The target was a fibronectin type-III domain of the cell adhesion molecule Dscam1 from Drosophila melanogaster: APTDVKALVMGNAAILVSWRPPAQPNGIITQYTVYSKAEGAETETKTQKVPHYQMSFEATELEKNKPYEFWVTASTTIGEGQQSKSIVAMPSDQ

The starting design was a minibinder of 93 residues: SNYAEPFTADDLQDFFEINLEGAVYGAREQEGEATEAKVREIFAEQNRKIIKKMRPGLSKERIEEIIAAIVEAFMKGEDLSPLVAAVYDELFQ

The two are predicted to dock like this:
């Protein structure tokens, strides 16, 4: 699983997510997948795939004052690995 | 609560170093070698807008100067800590 997942609130509608590669990958990492979910019942999980050399993703067009949960997986030729610890961030209202 | 902590100078250094290492790997995959020019291209494409959002008052020229300085120091193998500390102060005061 990717490690050191961090989030930086980037103003009123965006959050920058960053991570490090897994400490013990099971093969050659081919991509990362960033999962995001707005807090609340029945919210859907969004996904975004990034190349294996990219360790950050900026989530944009977010609702202010709404917490978002993020987590990341690394995929290898074997398949998608275990998810990271998740982190919660909320774009500022004012 | 489990909300993200404020972004520190150490976090900024980790962020730049991780993304520079990724840019080197990407450059090698795209061109077979990691020239400074190609590493800068990849790093800038990923980070130009991010830096602008960290400090919206920065000019485009200053953002490119920051990117160039970080990439140059990294490719020369220099210790990034003094440069990143100065950049952090400029971006976050």
């Amino acid at each position: 699983a990717p490690t050191d997942v961090k989030a930086l609130v980037m103003g009123n509608a965006a959050i920058l997510v960053s991570w490090r590669p897994p400490a013990q990958p099971n093969g050659i990492i081919t991509q990362y997948t960033v999962y995001s979910k707005a807090e609340g019942a029945e919210t859907e999980t969004k996904t975004q795939k990034v190349p294996h050399y990219q360790m950050s993703f900026e989530a944009t067009e977010l609702e202010k004052n709404k917490p978002y949960e993020f987590w990341v997986t690394a995929s290898t030729t074997i398949g998608e690995g275990q998810q990271s610890k998740s982190i919660v961030a909320m774009p500022s209202d004012q | 609560s489990n909300y993200a902590e404020p972004f520190t100078a150490d976090d900024l250094q980790d962020f730049f170093e991780i993304n520079l290492e990724g840019a080197v790997y990407g450059a090698r995959e795209q061109e077979g070698e990691a020239t400074e020019a190609k590493v800068r291209e990849i790093f800038a494409e990923q980070n130009r807008k991010i830096i602008k959002k960290m400090r919206p008052g920065l000019s485009k020229e200053r953002i490119e100067e920051i990117i160039a300085a970080i990439v140059e120091a990294f490719m020369k193998g220099e210790d990034l800590s003094p440069l990143v500390a100065a950049v952090y102060d400029e971006l976050f005061q």

The site spanned several target strands and their neighbouring loops. The binder's opening loop ran beside the target's Ile87 and Val88, its first helix stretched from the target's Lys6 and Arg20 toward His52, and its second helix reached the target's Met10, Leu16 and Glu58.

Nothing was measured in a lab: the structures were predicted, and each effect was judged by computation from the modelled interface. Every mutant was made from, and compared with, the best design so far, which we'll call the reference.

We begin with Phe7Ser + Glu29Asn. In the binder's opening loop, Phe7 rested against the target's Leu8, while Glu29 on the first helix touched and hydrogen-bonded to the target's His52. The pair was expected to hurt. No reliable binding arrangement emerged, so there were no new contacts to interpret. Shortening side chains at two distant attachment points may have left too little to hold the binder in place.

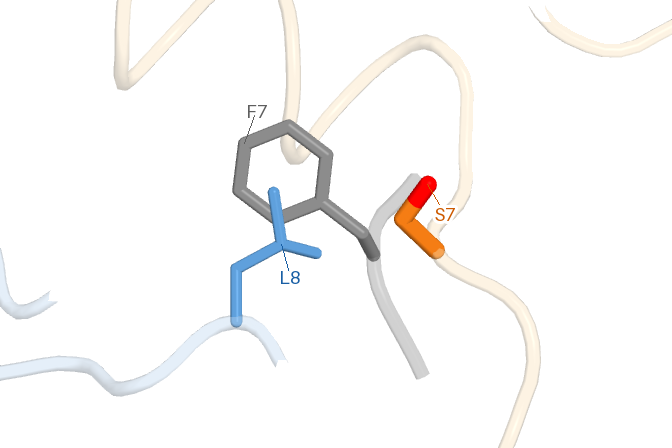
Phe7Ser beside target Leu8, with the old side chain gray, the new one orange and the target blue. The close-ups each come from a single predicted structure, whose polar contacts are dashed; the discussion ignores those that don't recur across predictions.

Next came Phe15Trp + Ile18Trp, both on the first helix. Phe15 lay over the target's Leu16, Ser18 and Ser56, and Ile18 met the target's Arg20 and Met55. These swaps were also expected to hurt, and the binder could not be placed with confidence. Perhaps two bulky indole rings, a helical turn apart, were more than this surface could accommodate.

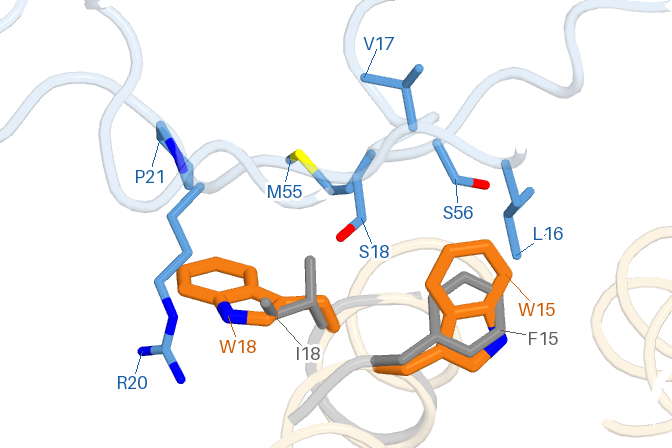
Phe15Trp + Ile18Trp among target residues including Leu16, Ser18, Arg20, Met55 and Ser56.

In Tyr3Trp + Asp11Val, the outgoing tyrosine had touched the target's Pro67, Val88 and Ala89, and the aspartate had formed a salt bridge with the target's Lys6. Little change was expected, and the reference stayed. Trp3 reached the target's Met90 as well, Val11 touched Lys6 without pairing charges, and the binder's Glu29 stopped packing against the target's His52. A gain and a loss may have cancelled, or neither swap mattered much.

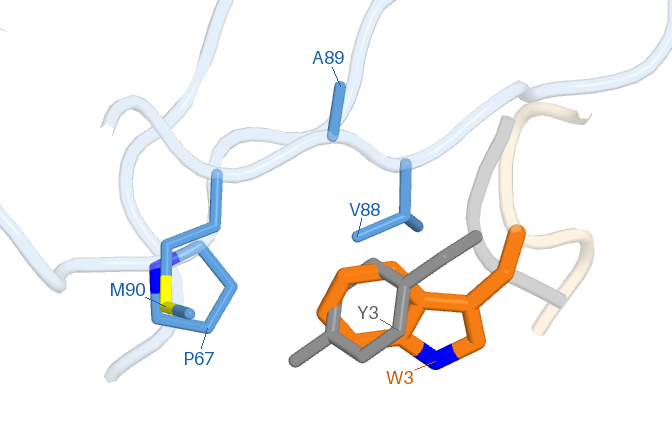
Tyr3Trp with target Pro67, Val88, Ala89 and Met90.

Phe7Val + Ile50Leu altered two hydrophobic contacts, Phe7 with the target's Leu8 and second-helix Ile50 with the target's Leu16. This was expected to hurt, and it gave no trustworthy pose. Both replacements were still nonpolar, which suggested that reach or shape mattered: valine is much shorter than phenylalanine, and leucine branches differently from isoleucine.

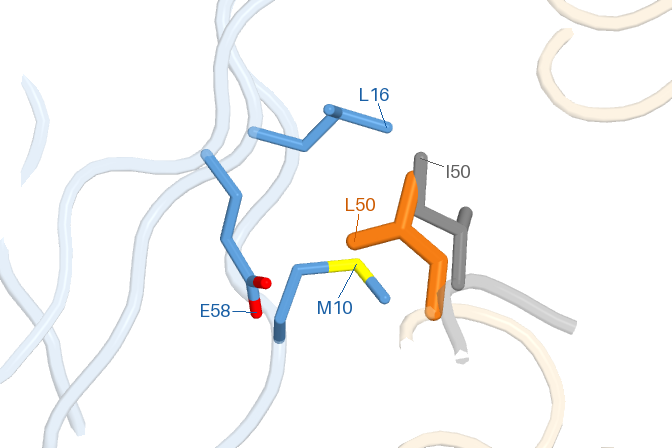
Ile50Leu near target Met10, Leu16 and Glu58.

Now consider Phe15Tyr + Lys49Asn. Phe15 covered the target's Leu16, Ser18 and Ser56, whereas Lys49 on the second helix had no lasting contact. Together the swaps were expected to help, and both entered the reference. Tyr15 kept the same partners and Asn49 remained uninvolved. Elsewhere, the binder's Phe92 gained the target's Leu8, and its Tyr3 lost the target's Ala89. A ring with a hydroxyl plausibly suited a patch of leucine and serines, though neither swap was tested alone.

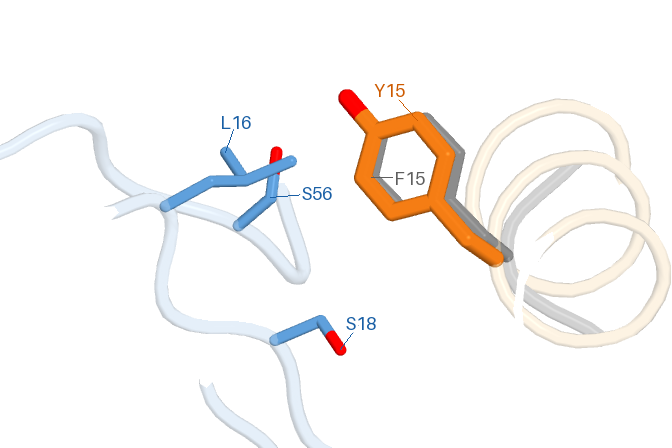
Phe15Tyr with target Leu16, Ser18 and Ser56.

Asp14Glu + Ala23Leu changed two first-helix residues. In this reference, Asp14 formed a salt bridge with the target's Lys6, and Ala23 grazed the target's Tyr53. The combination was expected to hurt. Leu23 did settle against Tyr53, and Glu14 paired with the target's Lys6 and Arg20, but it also approached the target's Asp4. The binder's Tyr15 and Met54 lost the target's Ser18 and Leu8, respectively. Repulsion between the acids, or disturbed packing, may have outweighed the gains.

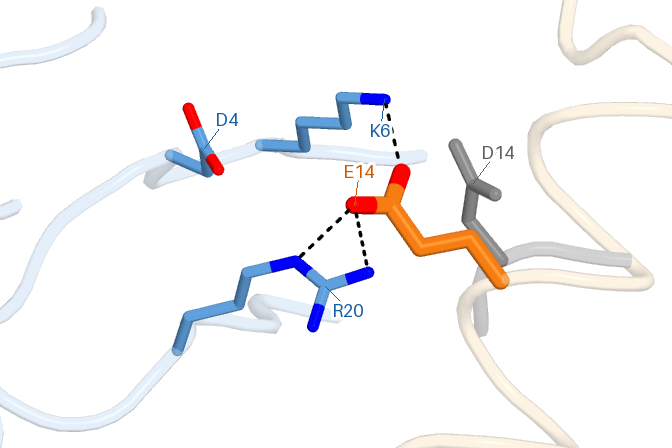
Asp14Glu near target Asp4, Lys6 and Arg20.

Farther along that helix, Tyr25Thr replaced a ring that leaned on the target's His52. This single swap was expected to help and was carried forward. Thr25 lay against the target's Tyr53 instead, and the binder's Asn2 gained a hydrogen bond to the backbone of the target's Ser86. Removing the ring may have let the helix sit more comfortably beside the target loop.

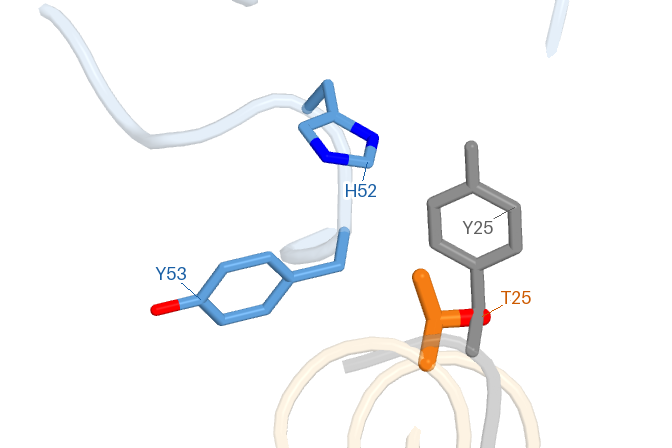
Tyr25Thr beside target His52 and Tyr53.

Thr25Glu then exchanged that threonine, resting on the target's Tyr53, for an acid. It was expected to make no real difference, so threonine stayed. Glu25 retained Tyr53 and added packing and a hydrogen bond with the target's His52, while the binder's Asn2 lost its new bond. Apparently either side chain could serve here, perhaps because both reached Tyr53 without a bulky ring.

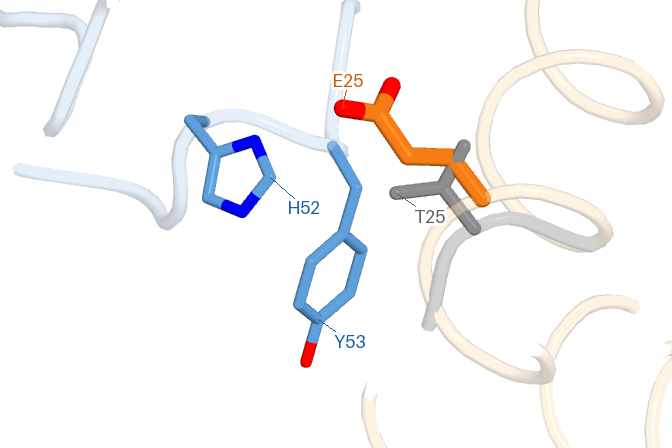
Thr25Glu beside target His52 and Tyr53.

On the fourth helix, Phe92Trp changed a ring that contacted the target's Leu8. The swap was expected to hurt. Trp92 still touched Leu8, so the contacts did not explain the result, although the larger ring may have fitted less neatly.

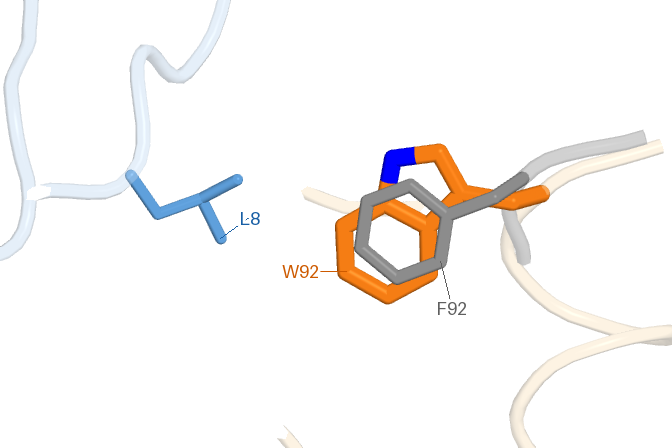
Phe92Trp next to target Leu8.

Lys53Ser took us to the second helix, where the lysine lay against the target's Met10 and Glu58 and formed a salt bridge with the latter. Here serine was expected to hurt. It kept Met10 and hydrogen-bonded to Glu58. The binder's Asn19 moved its hydrogen bond from target Ser56 to the backbone of target Met55, its Ile50 shifted from Met10 to Glu58, and its Asn2 lost target Ser86. In this setting, the rearrangement seemingly cost more than it returned.

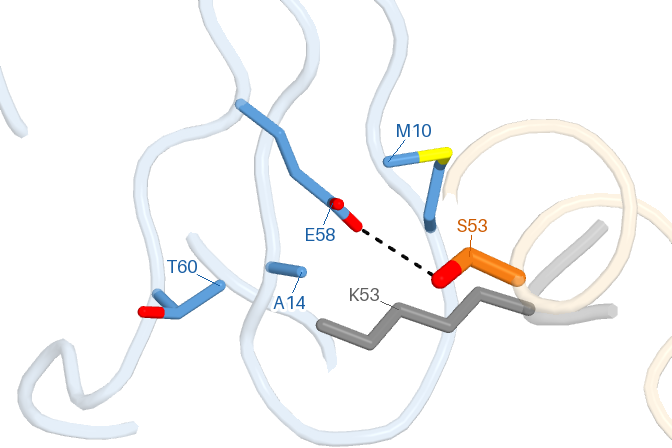
Lys53Ser with target Met10, Ala14, Glu58 and Thr60.

Phe7Val + Gly22Ile involved the loop ring on the target's Leu8 and a first-helix glycine that just brushed the target's Tyr53. This mutant was expected to hurt badly, and its placement was uncertain. Valine may have fallen short of Leu8, or isoleucine may have crowded a spot where there had been no side chain.

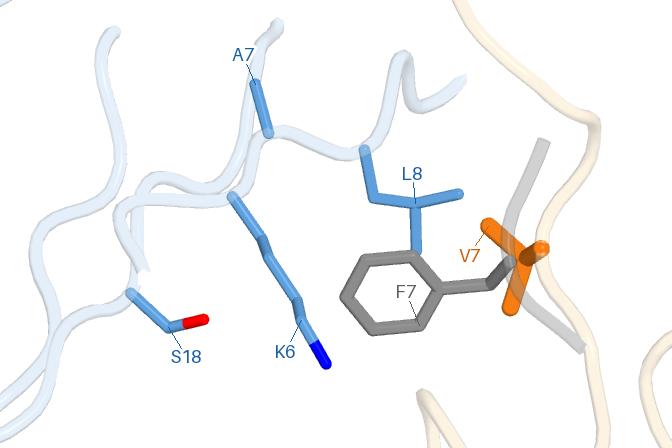
Phe7Val laid onto the earlier design's pose, near target Lys6, Ala7, Leu8 and Ser18.

What about Tyr3Trp + Gly26Phe? By now Tyr3 touched only the target's Val88, and Gly26 on the first helix scarcely reached the target's Tyr53. The pair was expected to help, and this mutant became the reference. Trp3 spread across the target's Pro67, Val88, Ala89 and Met90, while Phe26 packed against Tyr53. Both probably buried more nonpolar surface, but the credit could not be divided, and Trp3 had brought no net gain alongside Asp11Val.

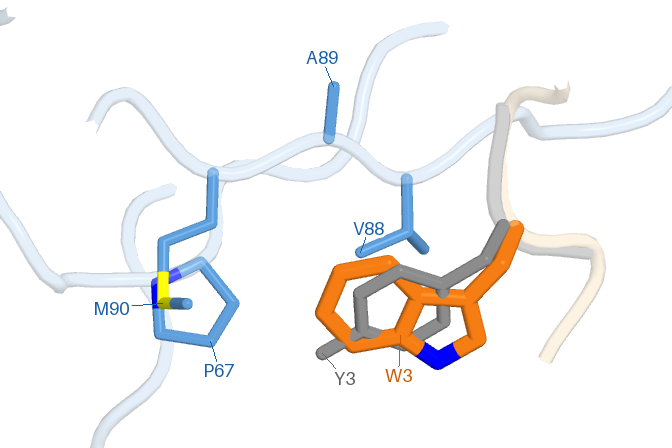
Tyr3Trp among target Pro67, Val88, Ala89 and Met90.

Trp3Tyr + Ala4Ser revisited the tryptophan on that patch, along with Ala4, which touched the target's Ala7 and Ile87 and shared a backbone hydrogen bond with its Val88. The swaps were expected to hurt. Ser4 added a bond to Val88's backbone but lost Ala7, Tyr3 covered only Pro67 and Val88, and the binder's Gln46 lost its bond to target Ser56. The extra hydrogen bond apparently did not repay those losses.

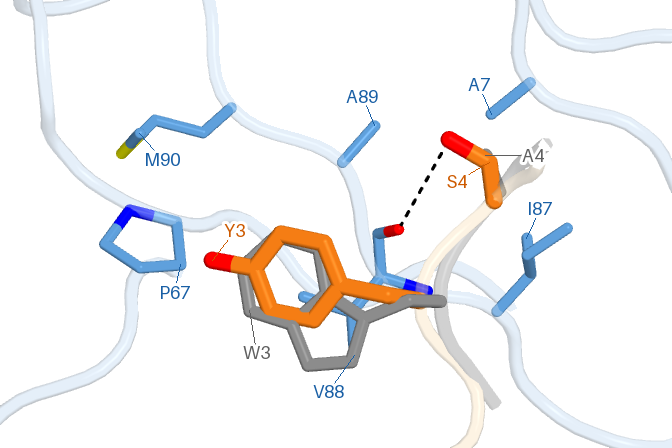
Trp3Tyr + Ala4Ser with target Ala7, Pro67 and Ile87 through Met90.

With Asp14Asn + Glu29Asn, two acids became amides. Asp14 had paired with the target's Lys6 and Arg20, and Glu29 had hydrogen-bonded to the target's His52. This too was expected to hurt. Asn14 touched and hydrogen-bonded to Arg20, Asn29 hardly reached His52, and the binder's Asn19 lost its bond to target Ser56. Weaker polar contacts were a plausible cause, though the cost could have come mainly from one position.

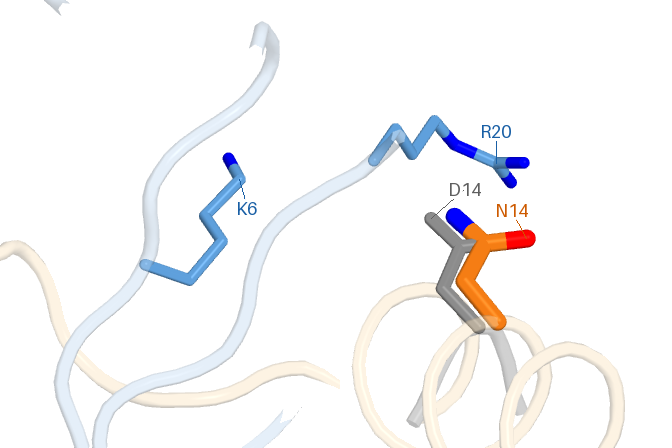
Asp14Asn near target Lys6 and Arg20.

Trp3Phe + Tyr15His exchanged two rings, Trp3 on the target's Pro67, Val88, Ala89 and Met90, and Tyr15 on its Leu16 and Ser56. The change was expected to hurt a great deal. Phe3 held only Val88 and His15 only Leu16, while the binder's Gln46 and Phe92 lost target Ser56 and Leu8, respectively. Shrinking both rings probably loosened packing across much of the interface.

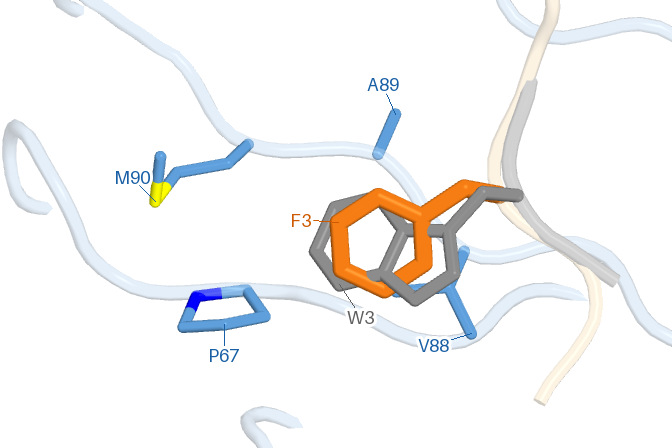
Trp3Phe with target Pro67, Val88, Ala89 and Met90.

In Asp14Ala + Gln46Phe, the aspartate had bridged to the target's Lys6 and Arg20, and the second-helix glutamine had hydrogen-bonded to the target's Ser56. The expected effect was roughly neutral, leaving the reference unchanged. Neither new residue made a stable contact, and the binder's Ile18 lost Arg20. Those polar links thus looked dispensable, unless something unseen in the contacts compensated.

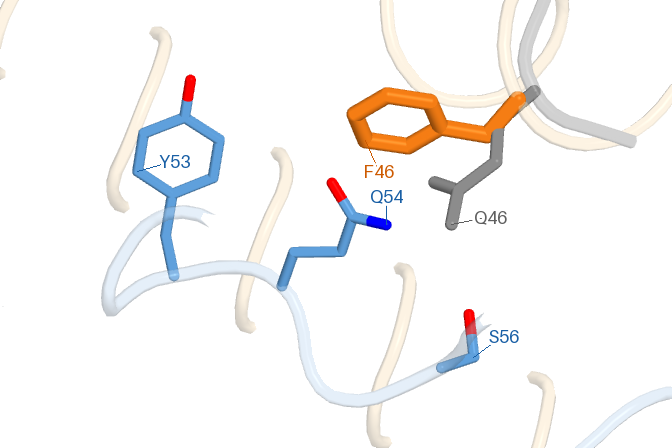
Gln46Phe near target Tyr53, Gln54 and Ser56.

Asn47Gln + Lys53Ser changed two second-helix residues. Asn47 had no persistent partner, while Lys53 touched the target's Met10 and paired with its Glu58. This combination was expected to help, and both swaps were kept. Gln47 brushed target Ser56, and Ser53 kept Met10 and hydrogen-bonded to Glu58. The binder's Asn19 left Ser56 to pack against target Met55 and bond to its backbone, and its Thr25 lost target Tyr53. Since Lys53Ser alone had been expected to hurt, the difference presumably lay with Gln47 or the now-present Trp3 and Phe26. The contacts did not settle which.

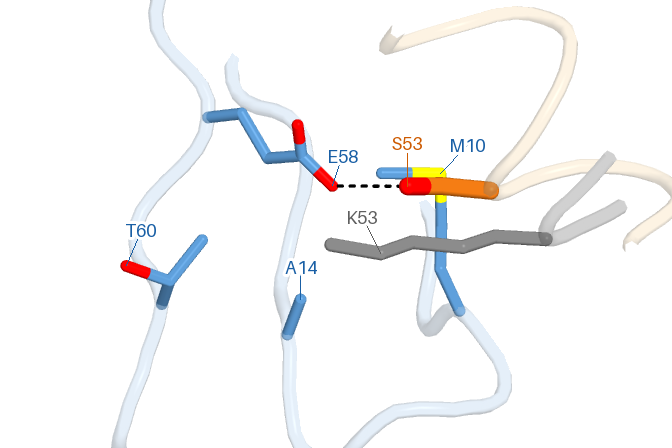
Lys53Ser among target Met10, Ala14, Glu58 and Thr60.

That mutant was the best overall, with a confidently modelled interface predicted to be far better than the starting one. It carried Tyr3Trp + Phe15Tyr + Tyr25Thr + Gly26Phe + Asn47Gln + Lys49Asn + Lys53Ser.

Its sequence was: SNWAEPFTADDLQDYFEINLEGAVTFAREQEGEATEAKVREIFAEQQRNIIKSMRPGLSKERIEEIIAAIVEAFMKGEDLSPLVAAVYDELFQ

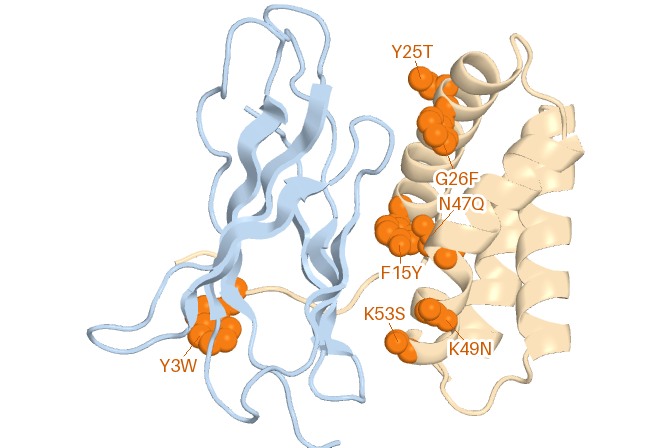
The final complex, with the target pale blue, the binder pale orange and side chains that differ from the start as orange spheres.

So what did this target want? The predictions favored aromatic rings matched to each patch: binder Trp3 over target Pro67, Val88 and Ala89, binder Tyr15 over target Leu16 and the nearby serines, binder Phe26 against target Tyr53, and binder Phe7 and Phe92 on target Leu8. In the favored design, the binder's small Ala4 paired backbones with target Val88, while its Ile18, Ile50 and Met54 supplied further packing. At binder position 25, threonine or glutamate was preferred to tyrosine.

Among polar contacts, the predictions favored keeping binder Glu29 within reach of target His52. The salt bridges of binder Asp11 and Asp14 seemed negotiable, and serine at binder position 53 was favored only in the company of other swaps. The predictions argued against small residues at binder position 7, tryptophan at 92 or at both 15 and 18, smaller rings at both 3 and 15, and a longer acid at 14 near target Asp4. Most of these preferences came from paired swaps, so they applied most securely to the combinations tried.